Nanobody design notes: binding cytochrome c from Thiomicrorhabdus

The target is cytochrome c from Thiomicrorhabdus, and the sequence used may be one domain of it.

Target sequence: MTKEVVEDAQAAVEASTETASAGVNGQQAYSTCIGCHGANGEGGVGPQLNNQAPADIVAKLEKYKAGEQMGPMTGMMAPMAQGLSSEQMEAIAAFIGAK

Starting nanobody, numbered sequentially along the chain, as is the target: QVQLQESGGGLVAAGGSLRLSCAASGNIDNIDVMGWYRQAPGKERELVASILDSGRTDYADSVKGRFTISRDNAKNTVYLAMASLKPEDTAVYYCAALSLRRDYYTGRPILSDAYWGQGTQVTVSS

A model of the two together, with the target as the first chain:
Amino acid sequence: MTKEVVEDAQAAVEASTETASAGVNGQQAYSTCIGCHGANGEGGVGPQLNNQAPADIVAKLEKYKAGEQMGPMTGMMAPMAQGLSSEQMEAIAAFIGAK
Amino acid sequence: QVQLQESGGGLVAAGGSLRLSCAASGNIDNIDVMGWYRQAPGKERELVASILDSGRTDYADSVKGRFTISRDNAKNTVYLAMASLKPEDTAVYYCAALSLRRDYYTGRPILSDAYWGQGTQVTVSS
Repeated sequence: MTKEVVEDAQAAVEASTETASAGVNGQQAYSTCIGCHGANGEGGVGPQLNNQAPADIVAKLEKYKAGEQMGPMTGMMAPMAQGLSSEQMEAIAAFIGAK
Repeated sequence: QVQLQESGGGLVAAGGSLRLSCAASGNIDNIDVMGWYRQAPGKERELVASILDSGRTDYADSVKGRFTISRDNAKNTVYLAMASLKPEDTAVYYCAALSLRRDYYTGRPILSDAYWGQGTQVTVSS
């Protein structure tokens, strides 16, 4: 019976592992963005995000990471975006973007 | 706490110039970014210019080449020199000051505090 309980725990771990590379926690990754963009992406210091398509958010984050001049936020957003993987960008955008 | 006081707003004809000032006081040693936002009637507040403690400046496309942000560290004052003013520049202009810190777990910069001035009105007549 202890083997079967271990196997049930192993199955739960395997399910978590199977989603790990695609399952970056968007809410957790977004936690560093809250101060500027709000807990619900409503904006503040930074622009509103919850009215933007997730693909547009990812595209902007990639441009900031690449050092493109994106307007008056570039100096702030470039270092923030540089700390993000593409998977994290996608997870953040899916979490906070429109819909 | 940080206090910001804007000045230099007023009425100016199109094509004219103004210089806004933002004097910072209080616990200013940890301010990493200062910037100018503006809000026109019925519109969302937008950042138009920023200056980092490194001296880096960035501008909104709508003001690039016409507005210049600068800093006098001896006076703890940030300026916005506005030239070639247009009626669409009419707005309340707000100074903002931001402190950043490193998130311990991710190492990413995050906002620690944001401070806002009371605003100064700029009106550009046609």

Every structure and every binding outcome on this page is a computed prediction; nothing here has been measured.

Trial 1 makes the double swap Arg56Thr/Arg108Asn in the starting design. Predicted affinity for the target decreases sharply relative to the incumbent, which stays as it was. Arg56, in CDR2, packs against target Gly75, and Thr56 makes no lasting contact with the target. Arg108, in CDR3, packs on target Gly83 and Leu84, while Asn108 rests on target Met80 instead. Both new side chains are shorter and uncharged, so lost reach is a likely factor, but the trial can't say which position matters more.

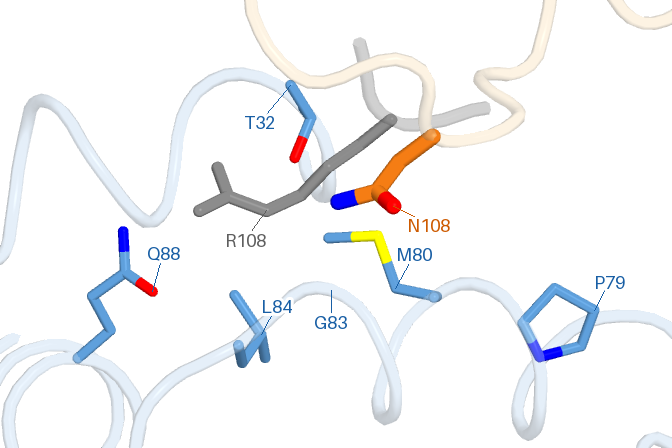
Close-up of Arg108Asn, with the old side chain in gray, the new one in orange and target residues including Met80, Gly83 and Leu84 in blue. Each close-up shows one of several predicted models, with close polar atoms joined by dashes; the description keeps to bonds found in a majority of the models.

Trial 2 pairs two CDR2 swaps, Arg56Lys/Tyr59Leu. The predicted binding call against the target is a loss, a plain one rather than a large one, and the incumbent is kept. Arg56 packs on target Gly75; Lys56 only grazes Gln69, Thr74 and Gly75. Residue 59 touches target Gly71 and Pro72 lightly, whether it is Tyr or Leu. Lys keeps the positive charge but lacks the broad, flat end of Arg, which may be why its contact is looser. Since the two swaps come together, neither can be given the blame outright.

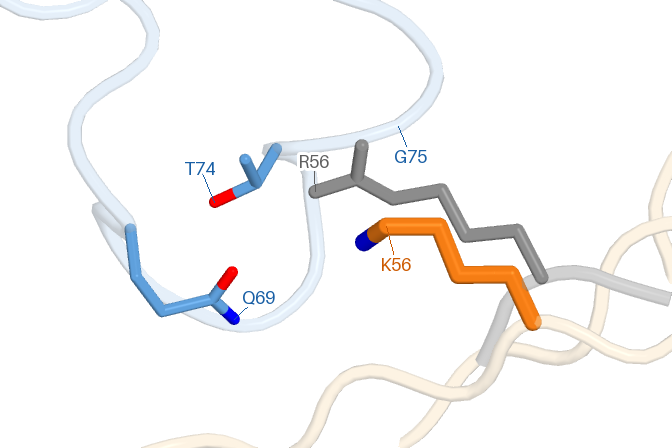
Close-up of Arg56Lys beside target Gln69, Thr74 and Gly75.

Trial 3 changes two more CDR2 positions, Leu52Thr/Asp58Glu. The variant is thought to leave the binder far less able to bind the target, so neither swap is carried forward. In the incumbent, Leu52 packs on target Gly75, while Asp58 packs on target Pro72 and its side chain hydrogen-bonds to the backbone of Gly75. For the variant, the model offers no placement reliable enough to read contacts from. Glu has the same charge as Asp but a longer chain, which may suit this spot poorly. That is only an inference, because Leu52 changes at the same time.

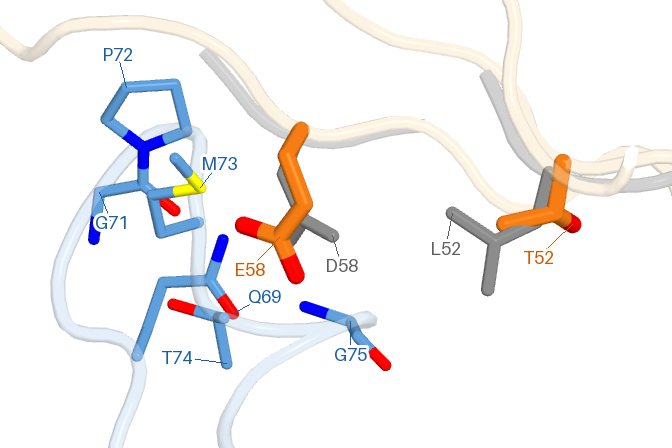
Close-up of Leu52Thr and Asp58Glu, laid onto the earlier design's pose, near target Pro72 and Gly75.

Trial 4 is a single swap in CDR3, Leu98Phe. Verdict: a severely impaired binder, by prediction, and Leu98 stays. Leu98 packs on target Val45 and Met76, an apolar side chain against apolar neighbors. Phe is apolar too, but the variant's predicted pose is too uncertain to show where the ring would go. One possibility is that the bulkier ring isn't accommodated by the rest of this particular design.

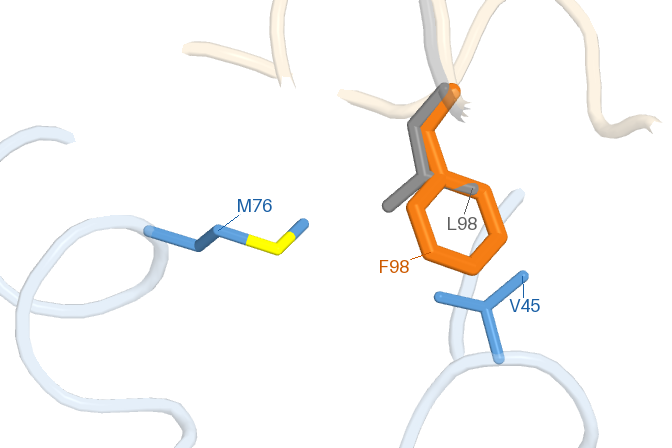
Close-up of Leu98Phe, laid onto the earlier design's pose, near target Val45 and Met76.

Trial 5 combines Leu100Phe/Pro109Leu, both in CDR3. Binding to the target is predicted to improve, and this pair becomes the new incumbent. Leu100 has no lasting contact with the target, whereas Phe100 packs on target Met76 and Met80. At position 109, Pro and Leu both pack on target Pro79 and Met80. The new contact comes from Phe100, whose large aromatic side chain plausibly suits the two methionines, but this trial alone doesn't separate its effect from that of Leu109.

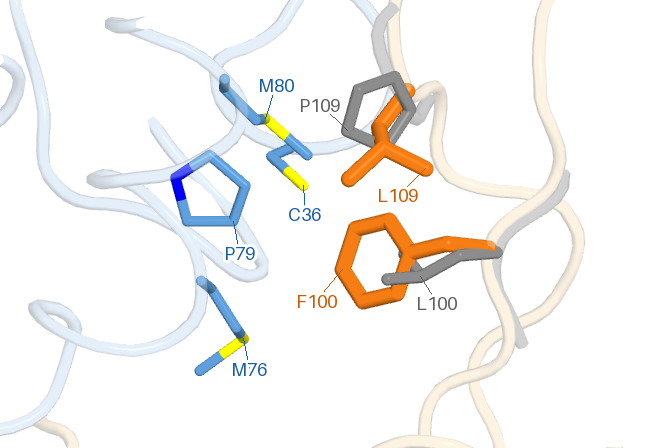
Close-up of Leu100Phe and Pro109Leu near target Met76, Pro79 and Met80.

Trial 6 tries Ser50Arg/Leu98Glu on the new incumbent. Predicted affinity falls by a large margin, and the incumbent is unchanged. Ser50, in CDR2, hydrogen-bonds through its side chain to the backbone of target Pro72, and Leu98 packs on target Val45 and Met76. No dependable arrangement is predicted for either replacement. The pair puts a long, charged chain where a small one sat and a negative charge where an apolar one did, and both changes look unfavorable. How much each costs is left open.

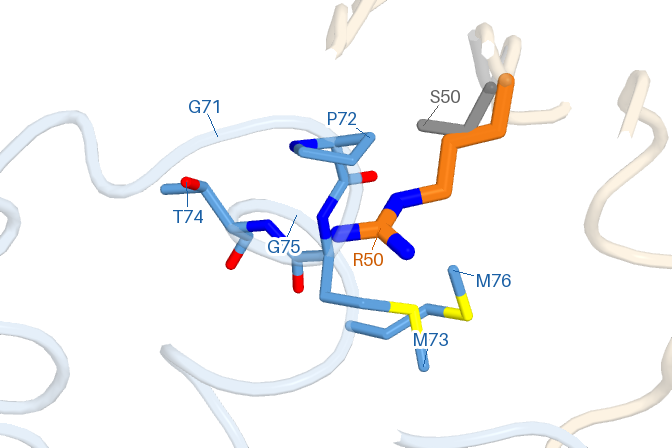
Close-up of Ser50Arg, laid onto the earlier design's pose, near target Pro72 and neighboring residues.

Trial 7 takes Ser50 the other way in size and changes CDR3 as well: Ser50Gly/Leu111Arg. The predicted call is a heavy loss, and both original residues stay. Gly50 has no side chain with which to make the Ser hydrogen bond to the backbone of target Pro72. Leu111 packs on target Gly35 and Cys36, and Arg111 would bring charge and length to that snug apolar contact. The variant's modelled pose is again too uncertain to trust, so these are reasons for suspicion rather than observed clashes.

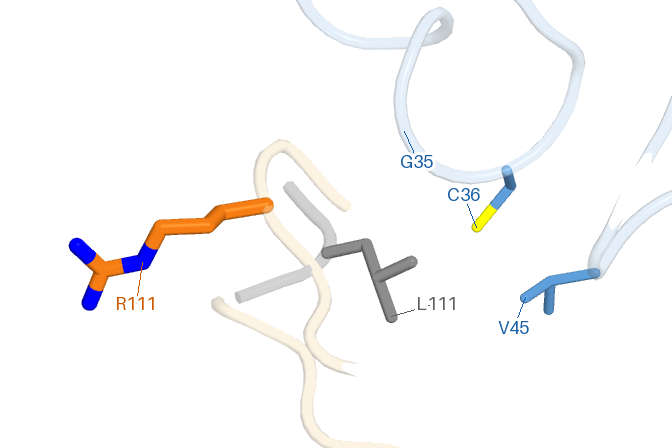
Close-up of Leu111Arg, laid onto the earlier design's pose, near target Gly35, Cys36 and Val45.

Trial 8 returns to Arg at position 50 and pairs it with a CDR3 change, Ser50Arg/Phe100Ser. The variant is thought to leave this nanobody much less able to bind the target; the incumbent holds. At stake are the Ser50 hydrogen bond to the backbone of target Pro72 and the packing of Phe100 on target Met76 and Met80. Neither new residue is placed with any confidence. Ser100 is small and polar, so it probably can't replace the apolar surface of Phe, though Arg50 may be just as costly.

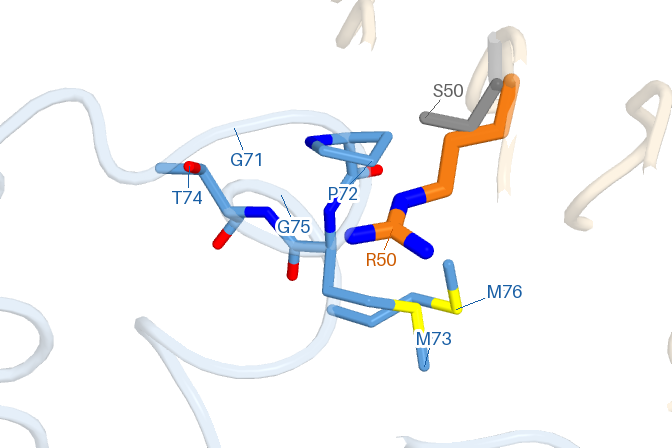
Close-up of Ser50Arg, laid onto the earlier design's pose, near target Pro72 and neighboring residues.

Trial 9 alters two CDR3 residues that both touch target Met76: Leu98Ile/Phe100Gly. Verdict: a greatly impaired binder, as predicted, and neither swap is kept. Leu98 also packs on target Val45, and Phe100 also packs on target Met80. With the swaps in place, the model no longer settles on a believable interface. Ile is close to Leu in size and character, while Gly removes the Phe side chain altogether, so position 100 is the likelier source of trouble. The pairing leaves that unproven.

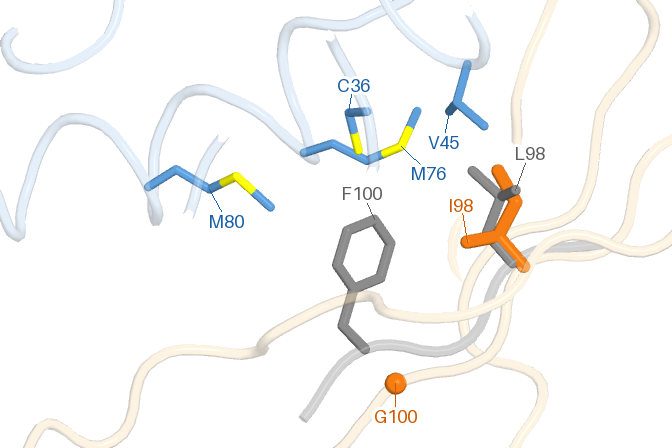
Close-up of Leu98Ile and Phe100Gly, laid onto the earlier design's pose, near target Val45, Met76 and Met80.

Trial 10 makes the double swap Tyr59Leu/Leu98Phe. Binding to the target is predicted to be improved, and both swaps join the incumbent, which already has Phe100 and Leu109. Phe98 packs on the same target residues as Leu98 did, Val45 and Met76, and the binder's Trp116 now packs on Val45 too. Leu59 keeps only the light touch on target Gly71 and Pro72 that Tyr59 had. The larger apolar surface of Phe98 may help. The same swap did badly alone in the starting design, so its effect seems to depend on the residues around it.

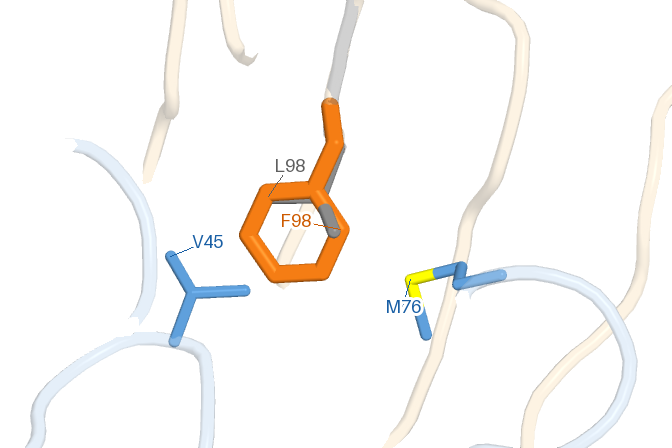
Close-up of Leu98Phe near target Val45 and Met76.

Trial 11 is the single swap Leu109Pro, which restores the starting residue at that position. Predicted affinity is maintained, and the incumbent keeps Leu109. Pro109 packs on target Pro79 and Met80, just as Leu109 does. Elsewhere, Phe100 gains contact with target Cys36 while Trp116 loses its contact with target Val45. Both side chains at 109 are apolar and fairly compact, which probably explains why either one serves.

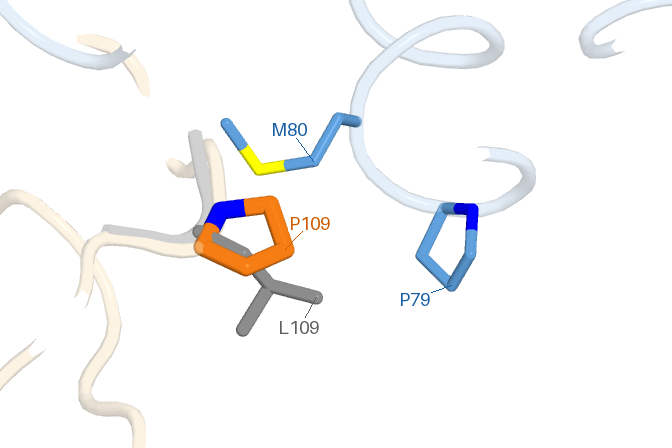
Close-up of Leu109Pro near target Pro79 and Met80.

Trial 12 changes both ends of the CDR3 contact, Phe98Ser/Arg108His. The predicted binding call is a large loss, and the incumbent stands. Phe98 packs on target Val45 and Met76. Arg108 is busier here than in the starting design: its side chain hydrogen-bonds to the backbone of target Ala29 and to target Thr32, and it packs on Thr32 and Leu84. The variant has no pose firm enough to show what survives. Ser offers little apolar surface, and His is shorter than Arg, so both positions probably lose something.

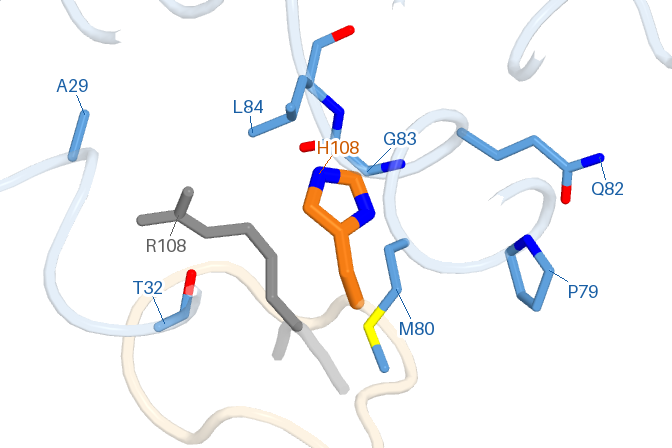
Close-up of Arg108His, laid onto the earlier design's pose, near target Ala29, Thr32 and Leu84.

Trial 13 tests Leu52Thr by itself. The variant is thought to be just as able to bind the target, so the incumbent stays as it is. Leu52 packs on target Gly75, and Thr52 merely brushes it; Trp116 also loses its contact with target Val45. The contact made by Leu52 may therefore contribute little. This also suggests that Thr52 wasn't the main problem in trial 3, although the surrounding design has changed since then.

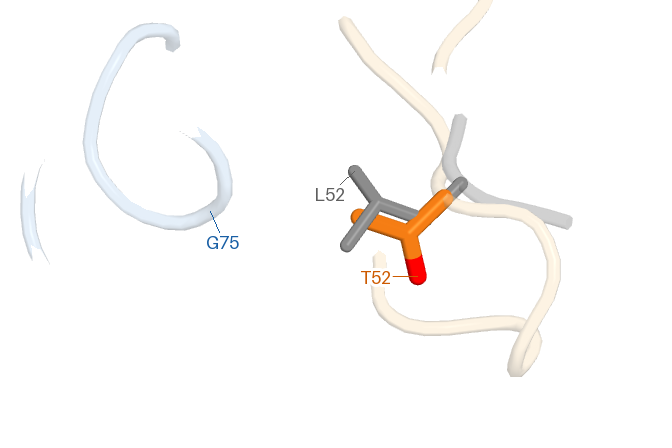
Close-up of Leu52Thr near target Gly75.

Trial 14 is a single CDR3 swap, Ile110Tyr. Verdict: an improved binder, by prediction, and Tyr110 enters the incumbent. Ile110 and Tyr110 both pack on target Thr32, and Trp116 loses its contact with target Val45. The listed contacts don't account for the gain. The larger aromatic side chain may cover more of the surface around Thr32, but that is a guess from size alone.

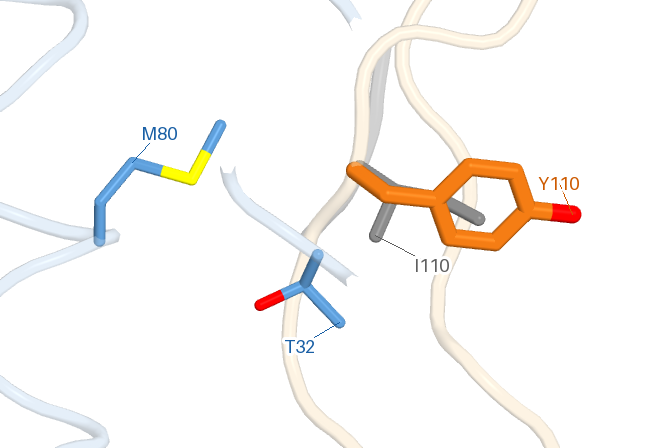
Close-up of Ile110Tyr near target Thr32 and Met80.

Trial 15 puts an aromatic residue at position 52, Leu52Tyr. Predicted binding to the target is preserved, with no real change, and Leu52 is retained. On paper the interface looks richer: Leu52 packs only on target Gly75, whereas Tyr52 packs on Gly75 and Met76 and its side chain hydrogen-bonds to the backbone of both. The contacts don't explain why this brings no advantage. An added hydrogen bond can be offset by the cost of stripping water from polar groups, which may be the case here.

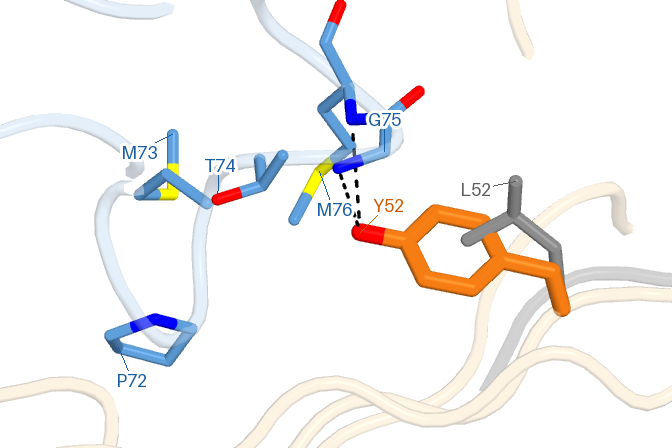
Close-up of Leu52Tyr near target Gly75 and Met76.

Trial 16 brings back Glu at 58 and adds a CDR3 change, Asp58Glu/Ala114Ile. Predicted affinity drops steeply, and neither swap is adopted. Asp58 hydrogen-bonds to target Gln69 and to the backbone of Gly75, and packs on Pro72. Glu58 loses the Gln69 bond, though it reaches the backbone of Thr74 and Gly75 and packs on Pro72 and Thr74. Ile114 and Trp116 both pack on target Val45, where Ala114 had only a faint touch, while Arg56 loses its contact with Gly75. The longer Glu may disturb this corner, but Ile114 could share the blame.

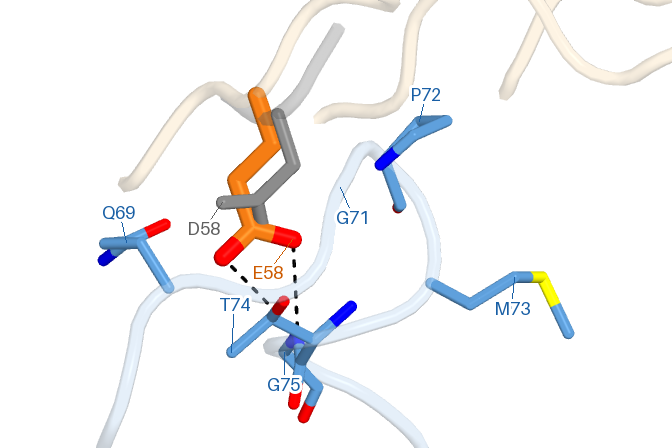
Close-up of Asp58Glu near target Gln69, Pro72, Thr74 and Gly75.

Trial 17 is the single swap Leu111Phe. The predicted call is a large loss, and Leu111 remains. Leu111 packs on target Gly35 and Cys36. Phe111 keeps both and adds target Val45, but the binder's Tyr37 no longer packs on Val45. More contact here doesn't mean better predicted binding; the bulkier ring may crowd its neighbors.

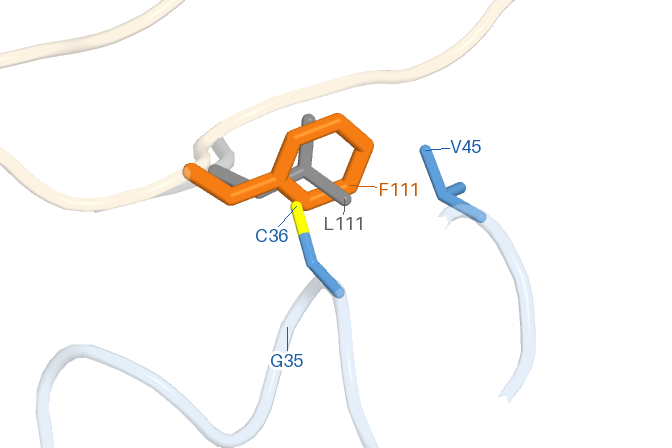
Close-up of Leu111Phe near target Gly35, Cys36 and Val45.

The overall best is therefore the incumbent from trial 14, which carries Tyr59Leu, Leu98Phe, Leu100Phe, Pro109Leu and Ile110Tyr. It is predicted to bind far better than the starting design.

Final design: QVQLQESGGGLVAAGGSLRLSCAASGNIDNIDVMGWYRQAPGKERELVASILDSGRTDLADSVKGRFTISRDNAKNTVYLAMASLKPEDTAVYYCAAFSFRRDYYTGRLYLSDAYWGQGTQVTVSS

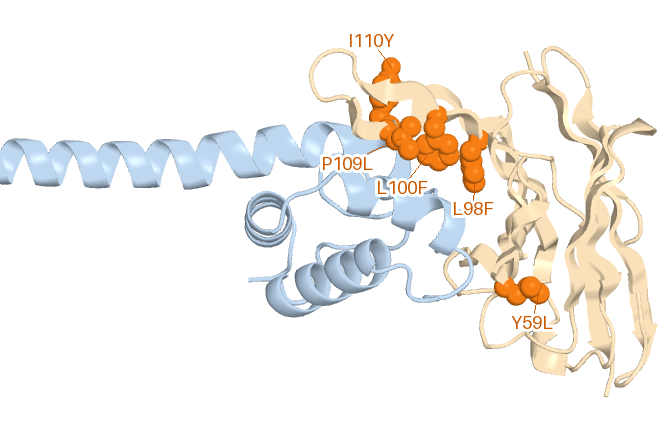
The whole final complex, with the target in pale blue, the binder in pale orange and the side chains that differ from the start as orange spheres.

What this target seems to want is an apolar, partly aromatic CDR3 held beside a precise polar CDR2. In CDR3, the predictions favor Phe at 100 against target Met76 and Met80; Ser and Gly there appear only in losing pairs. Because Pro and Leu prove interchangeable at 109, Phe100 probably accounts for much of the gain in trial 5. Position 98 needs an apolar side chain against Val45 and Met76, and Phe suits it only in the later design. Tyr is favored over Ile at 110, on the evidence of a single swap. Position 111 should stay Leu: Phe fails alone, and Arg fails in a pair.

Arg108 is best kept for its bonds to Ala29 and Thr32, since Asn and His both come with large losses, though always alongside another swap. In CDR2, keep Ser50 small and able to hydrogen-bond, keep Asp58 rather than the longer Glu, and keep Arg56 rather than Thr or Lys. These three rest on paired swaps, so they are strong hints rather than isolated effects. Position 52 is forgiving, with Leu, Thr and Tyr predicted to be equivalent. The things to avoid are charge or lost bulk facing the methionines, extra bulk beside Gly35 and Cys36, and the assumption that more contacts mean tighter binding.